# Designing a nanobody against a bacterial flavoprotein

A site that combines a β-strand with a helix poses two chemical problems. The strand's backbone offers polar groups that need well-aligned hydrogen-bond partners, while the hydrophobic side chains nearby call for a close nonpolar fit. Here a nanobody meets such a site on a bacterial flavoprotein domain-containing protein. All structures and binding effects below come from computation, not from measurement.

Target sequence: MFDILVLLPCTGNTIAKLANGITDTPALMAAKAHLRNNRPLLISLSTNDALGMNMKNIGILMNTKHIFFIPFAQDNPGKKPNSMISHTELLIPSIEAALEGRQIQPVIGGAPCVE

Starting nanobody: QVQLVESGGGPVEAGGSLRLSCAASGRTFSNIWFAWFRQAPGKEREFLSVLVGSTGITSIADSVKGRFTMSRDPAKITVYLQMNGLKPEDTAVYYCAAEYVDDDGVLAINLKEADWGQGTQVTVSS

Here is the predicted structure of the unmutated complex.
């Protein structure tokens, strides 16, 4: 059985609440329970303020044990310079890596490069 | 609590194609996700694909990428797995899984809590 929780999308409000320990929705309560039980939580980031006010909250979550991210990047740097979204086609590889305790790479900037 | 009915399995020659269907019991595509898995005899269950119902976002496992695609019928609560270029190694029972989630605006995909269909056998002869 695959014991993992995925938040998709994980919006700016959800990121901020999770980073600050607020559990006022069923999804946030489930995320906190997963982390308390040392089970992986996979974040599919989607927010217009990732490089703005939510940058600190993303940093908190990236430095938290058992939290993993689907790789993400700026979706429209010309018109939405602070916005980032996840490469959701990488959902299954990200789940598989997170179940092994690994963050799939590269986590920021683009789709995986073939090496 | 979601009832799932898979169909479309059966025997097929190597190189052939099949389309599996999974019909979910009676709600909307909002706040549901679907997945396909398979299990060959003596092997662990393999995660093949996932589709987020509201957005149509899909992900396909590397082992079958380029040969299998997942899609949905927007008019029904039904998803498909199109399997092309079938090989004997694809012989397995194929399972559909799904979960309705109740959160407003956040889809919390909990794979452990999914509901499962009974499975459909695919047999690829050489």
């Amino acid at each position: 059985m695959f014991d993992i929780l995925v938040l998709l999308p994980c919006t700016g409000n959800t990121i901020a609440k999770l980073a600050n320990g607020i559990t006022d929705t069923p999804a946030l309560m489930a995320a906190k329970a997963h982390l308390r039980n040392n089970r992986p939580l996979l974040i599919s980031l989607s927010t217009n303020d990732a490089l703005g006010m939510n940058m600190k909250n993303i940093g908190i979550l990236m430095n938290t044990k058992h939290i993993f991210f689907i790789p993400f990047a700026q979706d429209n740097p010309g018109k939405k310079p602070n916005s980032m979204i996840s490469h959701t086609e990488l959902l299954i590889p990200s789940i598989e890596a997170a179940l092994e305790g690994r963050q799939i790479q590269p986590v920021i900037g683009g789709a995986p490069c073939v090496e | 609590q979601v009832q799932l009915v898979e169909s479309g399995g059966g025997p097929v020659e190597a190189g052939g194609s099949l389309r599996l269907s999974c019909a979910a019991s009676g709600r909307t595509f909002s706040n549901i996700w679907f997945a396909w898995f398979r299990q060959a005899p003596g092997k662990e269950r393999e995660f093949l694909s996932v589709l987020v119902g509201s957005t149509g976002i899909t992900s396909i496992a590397d082992s079958v990428k380029g040969r299998f695609t997942m899609s949905r019928d927007p008019a029904k609560i039904t998803v498909y797995l199109q399997m092309n270029g079938l090989k004997p190694e694809d012989t397995a029972v194929y399972y559909c899984a799904a979960e309705y989630v109740d959160d407003d605006g956040v889809l919390a995909i909990n794979l452990k809590e999914a509901d499962w269909g009974q499975g459909t056998q695919v047999t690829v002869s050489s």

Numbering is sequential along each chain and follows no antibody scheme. At the start, the binder's CDR3 runs along the target's N-terminal strand, with L107, I109 and K112 pairing backbone to backbone with target L8, V6 and F2. Binder framework residues F37 and F47 cover target F2, and CDR2 lies against the loop and helix around target I92. Each round alters the parent sequence, the best design up to that point.

Round 1. V106M+L107R alters CDR3, where V106 only grazes target P9, T14 and A27, and L107 shares a backbone hydrogen bond with target L8. Predicted affinity is about the same, and the parent sequence stays. M106 finds no lasting contact and binder A108 leaves target A27, but R107 keeps the bond to L8, presumably because a main-chain bond depends little on the side chain.

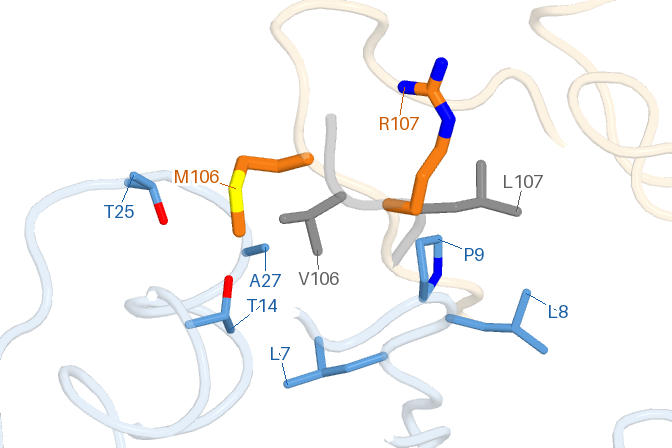
V106M+L107R is shown near target L7, L8, P9, T14, T25 and A27, with old side chains gray, new ones orange and target residues blue. Here and below, any dashes link polar atoms that lie close in one sampled model; the text goes by what most predictions agree on, which may be fewer bonds.

Round 2. The replacements are S59G+L107I. In CDR2, S59 rests against target E89, L91 and I92 and hydrogen-bonds to their backbone, while L107 pairs with target L8. Predicted affinity holds roughly level, so neither is kept. I107 preserves the pairing, and G59 merely brushes I92. The serine's bonds appear dispensable here, unless the isoleucine offsets their loss.

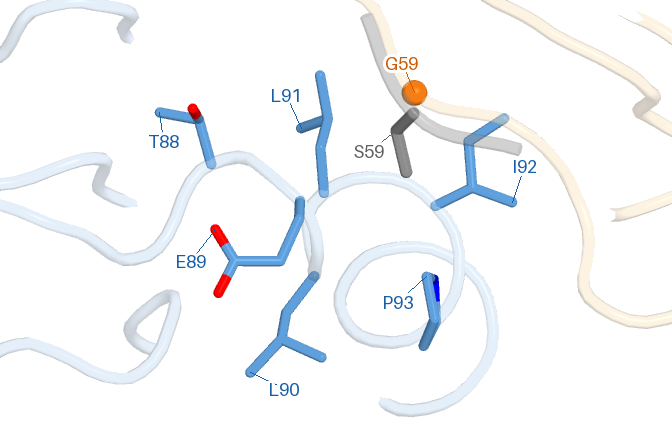
S59G is shown beside target residues T88 through P93.

Round 3. Y100R+L107M replaces a CDR3 tyrosine that has no stable target contact, along with the leucine paired with target L8. Predicted affinity rises, and both replacements enter the parent sequence. R100 also lacks a stable contact, and M107 makes the same backbone bond. The contacts do not explain the gain or show which replacement supplies it.

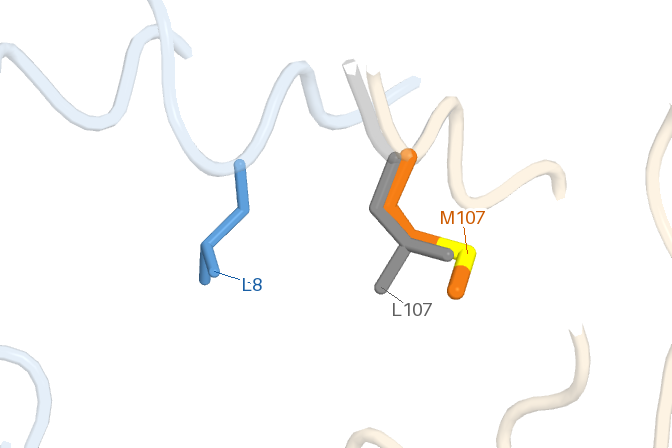
L107M is shown with target L8.

Round 4. In D102I+A108H, the outgoing aspartate has no regular partner on the target, and the alanine touches target A27. The pair raises predicted affinity and is carried forward. I102 lightly touches target L5 and A30, while H108 hydrogen-bonds to target D3 and lies against L5 and H34. The pose shifts, with CDR3 sliding along the strand: binder G105 takes over from M107 opposite target L8, I109 moves from target V6 to I4, and L111 pairs with target F2. Binder V106 now meets target L5 and L7. The histidine's contacts, the lost negative charge and the new register may all contribute, but their effects cannot be separated.

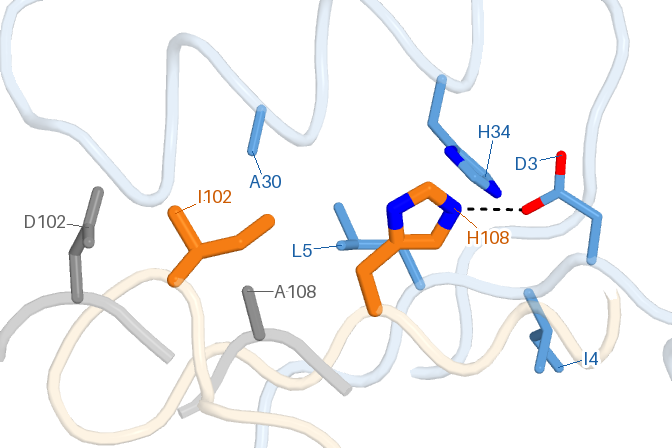
D102I+A108H is shown with target D3, I4, L5, A30 and H34, the old binder laid onto the new pose.

Round 5. S59V exchanges the serine that bonds to the backbone of target E89, L91 and I92 for a branched, nonpolar residue. Predicted affinity falls, and serine stays. V59 touches the same residues without hydrogen bonding, and binder A61 reaches target I92. Since glycine is tolerated in round 2, the likely cost is nonpolar bulk against polar backbone, more than the missing hydroxyl alone.

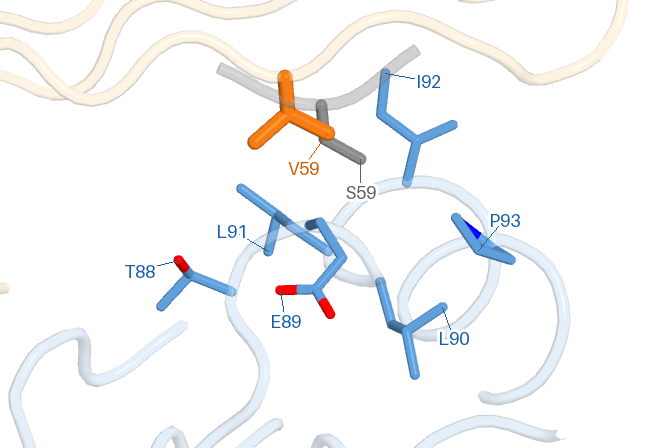
S59V is shown against target residues T88 through P93.

Round 6. I109L+L111I swaps two CDR3 residues for their isomers. Both old side chains touch target F2, and their backbones pair with target I4 and F2, respectively. The result is a fall in predicted affinity, leaving the parent sequence unchanged. The backbone bonds survive and I111 still touches F2, but L109 contacts target V6 instead of F2. Side-chain shape probably matters here, though either replacement could be responsible.

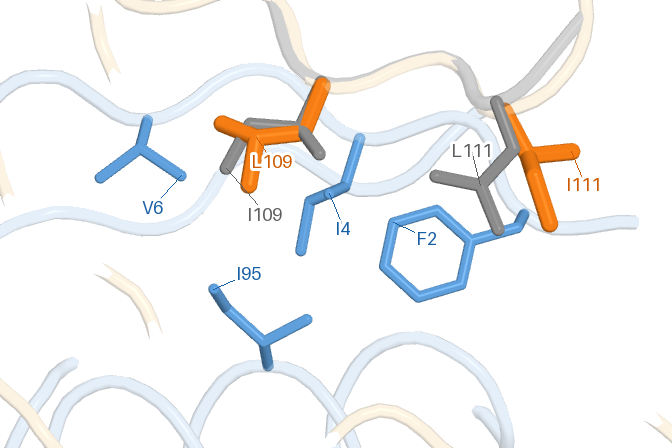
I109L+L111I is shown among target F2, I4, V6 and I95.

Round 7. H108D+L111S replaces the histidine that bonds to target D3 and touches L5 and H34, together with the leucine on target F2. Predicted affinity falls sharply, and the pair is discarded. D108 still touches L5 but puts its negative charge close to D3. S111 keeps the F2 contacts, adds a bond to that residue's backbone and touches target M1. Repulsion between the aspartates is a plausible cause, perhaps compounded by the loss of leucine's nonpolar surface.

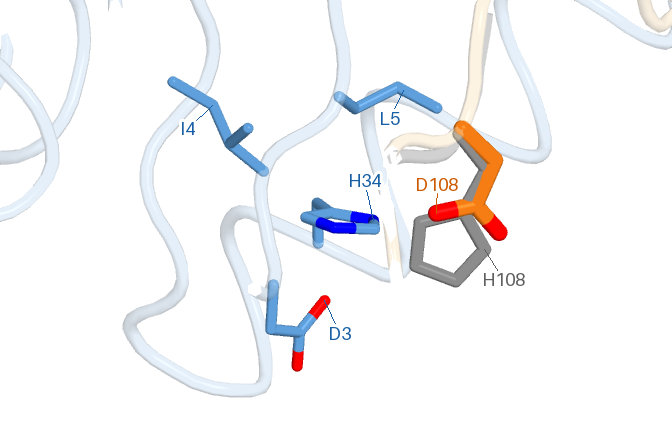
H108D is shown with target D3, I4, L5 and H34.

Round 8. L111P alone changes the residue that both lies against target F2 and pairs with its backbone. Predicted affinity falls, so leucine remains. P111 still touches F2, but the backbone bond is gone, and new contacts from binder I109 to target I4 and V6 do not compensate. Proline has no amide hydrogen to donate, which probably loosens this end of the paired strand.

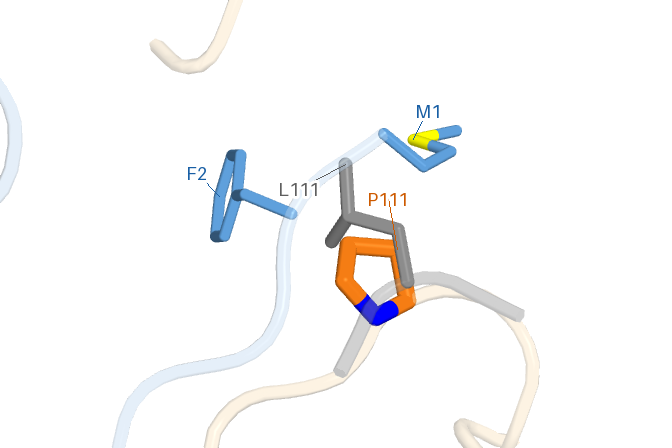
L111P is shown next to target M1 and F2.

Round 9. H108Y+L111V again alters the histidine at target D3, L5 and H34 and the leucine at target F2. A large fall in predicted affinity follows, and the parent sequence stands. Y108 touches L5 and H34 but makes no bond to D3, while V111 retains the F2 contacts and adds target M1. Binder M107, I109 and N110 lose their packing against target L8, F2 and D3, respectively. The larger ring, the shorter valine or both may disturb the fit along the strand.

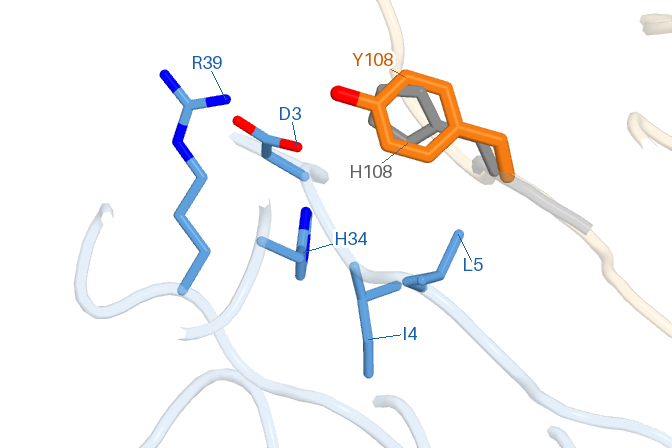
H108Y is shown with target D3, I4, L5, H34 and R39.

Round 10. V50L+S59K enlarges two CDR2 residues that sit against target L91 and I92, the serine also bonding to the backbone there. Predicted affinity falls steeply, and neither is retained. The complex cannot be modelled reliably, so no new contacts can be described. Crowding at the start of the target helix is one possible explanation.

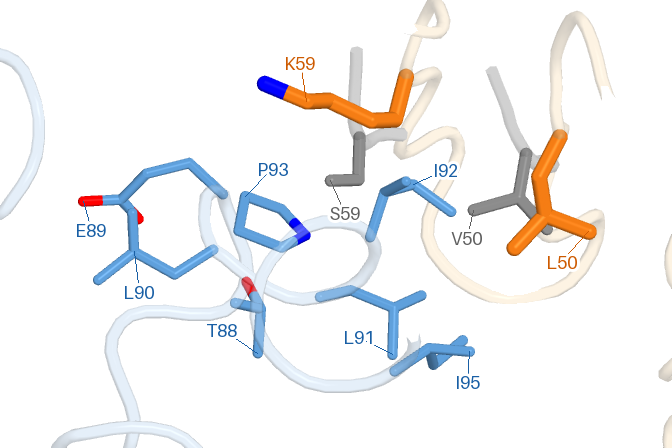
V50L+S59K is shown with target residues T88 through P93 and I95.

Round 11. S30D places a negative charge in CDR1, where the serine has no persistent target contact. There is little change in predicted affinity, and the parent sequence keeps serine. D30 likewise finds no partner, suggesting that this position lies outside the interface.

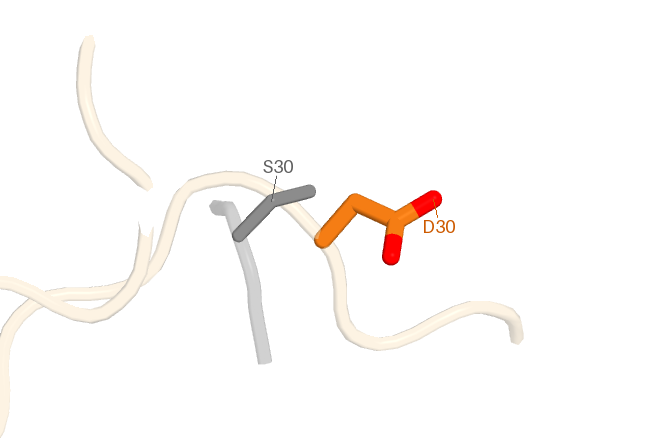
S30D is shown with no target residue close enough to be drawn.

Round 12. G105T adds a side chain to the CDR3 glycine whose backbone pairs with target L8. Predicted affinity rises, and T105 joins the parent sequence. It keeps that bond and settles against target L7. Binder D103 now touches target A27 and bonds to its backbone, although M107 loses contact with L8. Threonine favors extended strands, so it may steady the loop as well as cover nonpolar surface.

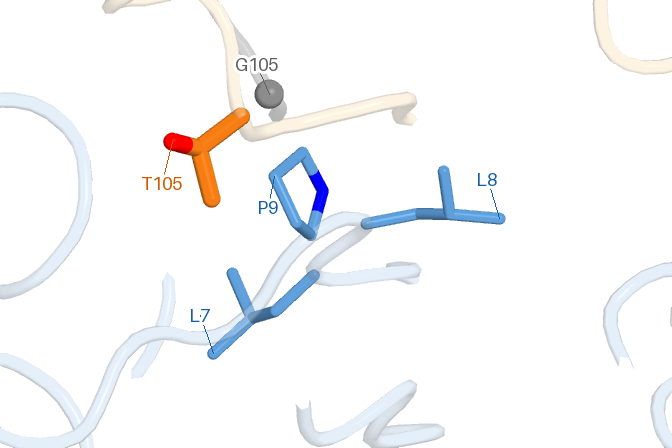
G105T is shown beside target L7, L8 and P9.

Round 13. N110L replaces the CDR3 asparagine that touches and hydrogen-bonds to target D3. This single replacement makes predicted affinity fall sharply and is dropped. L110 still touches D3 but cannot bond to it, and binder T105 loses target L7. Covering a carboxylate with hydrocarbon while removing one of its partners is the likely penalty.

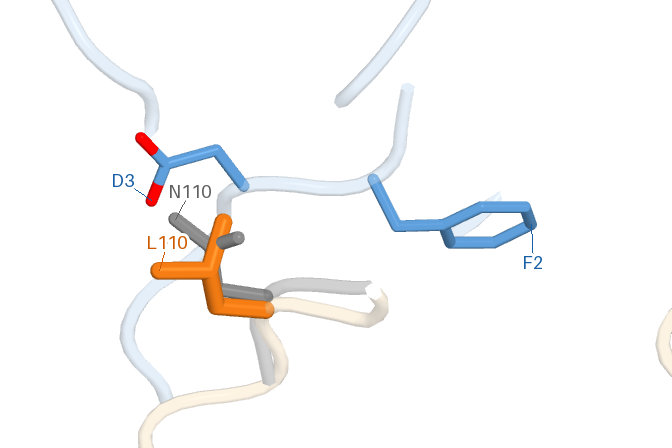
N110L is shown with target F2 and D3.

Round 14. I109K+L111Y changes the aliphatic residues that lie on target F2 and pair with the backbone of target I4 and F2. Predicted affinity falls far below that of the parent sequence, which is kept. No dependable pose emerges. A charge and a bulky ring may fit this nonpolar patch poorly, but there are no contacts to confirm it.

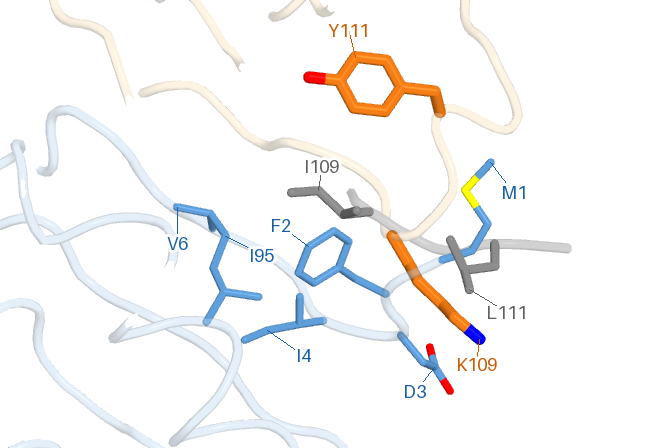
I109K+L111Y is shown with target M1, F2, D3, I4, V6 and I95.

Round 15. H108R+L111P replaces the histidine, now bonded to target D3 and touching L5, and the leucine paired with target F2. Predicted affinity falls, and both are set aside. R108 forms a salt bridge with D3, but binder N110 loses its own bond to that aspartate, and P111 lacks the backbone bond to F2. Proline alone causes a fall in round 8 and could account for this one, leaving arginine's effect uncertain.

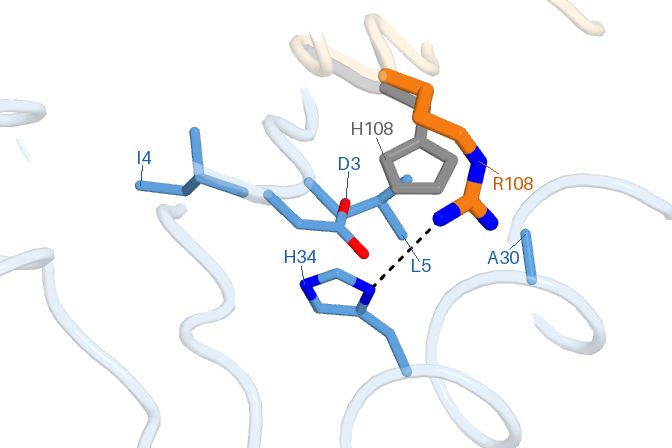
H108R is shown with target D3, I4, L5, A30 and H34.

Round 16. S59V is tried on the parent sequence that now carries T105, with the serine still bonded to the backbone of target E89, L91 and I92. Once more predicted affinity falls, and serine is retained. Valine touches these residues without bonding, while binder I57 loses target T88 and T105 loses target L7. The repeat supports the inference that a branched hydrocarbon suits this spot poorly.

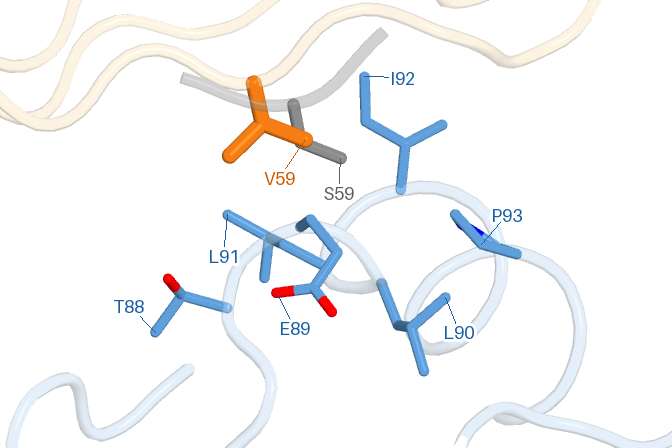
S59V is shown with target residues T88 through P93.

Round 17. S59R+V106A replaces that same backbone-bonding serine and the CDR3 valine resting on target L5 and A27. The fall in predicted affinity is large, and the parent sequence is unchanged. R59 touches target I92 and forms a salt bridge with E96, but gives up the bonds to the backbone. A106 loses L5, and binder V50 and T105 lose target L91 and L7. The new charge pair apparently cannot repay these losses, though neither replacement is tested alone.

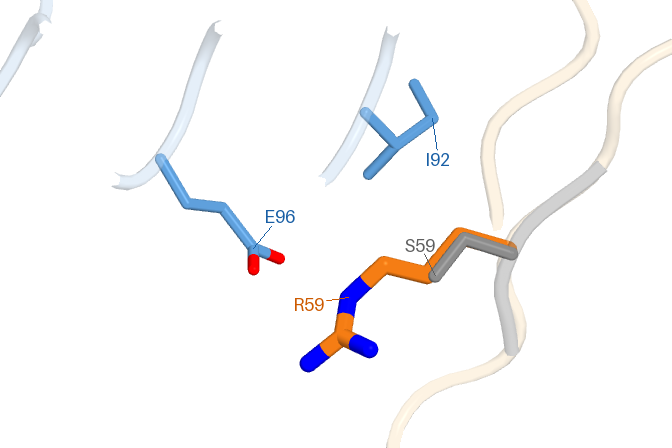
S59R is shown with target I92 and E96, the old binder laid onto the new pose.

The best design is the product of round 12, carrying Y100R+D102I+G105T+L107M+A108H. Its predicted affinity is far above that of the starting nanobody, and its interface is modelled with confidence.

Final nanobody: QVQLVESGGGPVEAGGSLRLSCAASGRTFSNIWFAWFRQAPGKEREFLSVLVGSTGITSIADSVKGRFTMSRDPAKITVYLQMNGLKPEDTAVYYCAAERVIDDTVMHINLKEADWGQGTQVTVSS

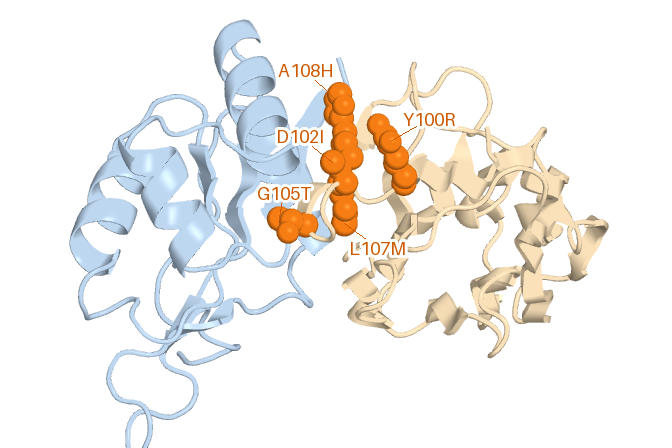
The final complex is shown with the target pale blue, the binder pale orange and the side chains that differ from the start as orange spheres.

The predictions favor a CDR3 that pairs with the target's strand, with binder positions 105, 107, 109 and 111 bonded to the backbone of target L8, V6, I4 and F2. Threonine at 105 and valine at 106 cover target L7 and L5. Isoleucine at 109 and leucine at 111 join binder F37 and F47 around target F2, and even swapping these isomers lowers predicted affinity. Target D3 is best served by hydrogen-bond donors, most clearly asparagine at 110 and probably histidine at 108. Near target L91 and I92, the predictions favor a compact CDR2, with valine at 50 and a small residue such as serine at 59. They argue against proline at 111, leucine at 110 and valine at 59. With less certainty, because the replacements come in pairs, they also disfavor an acid at 108, a charge at 109 and long basic side chains at 59.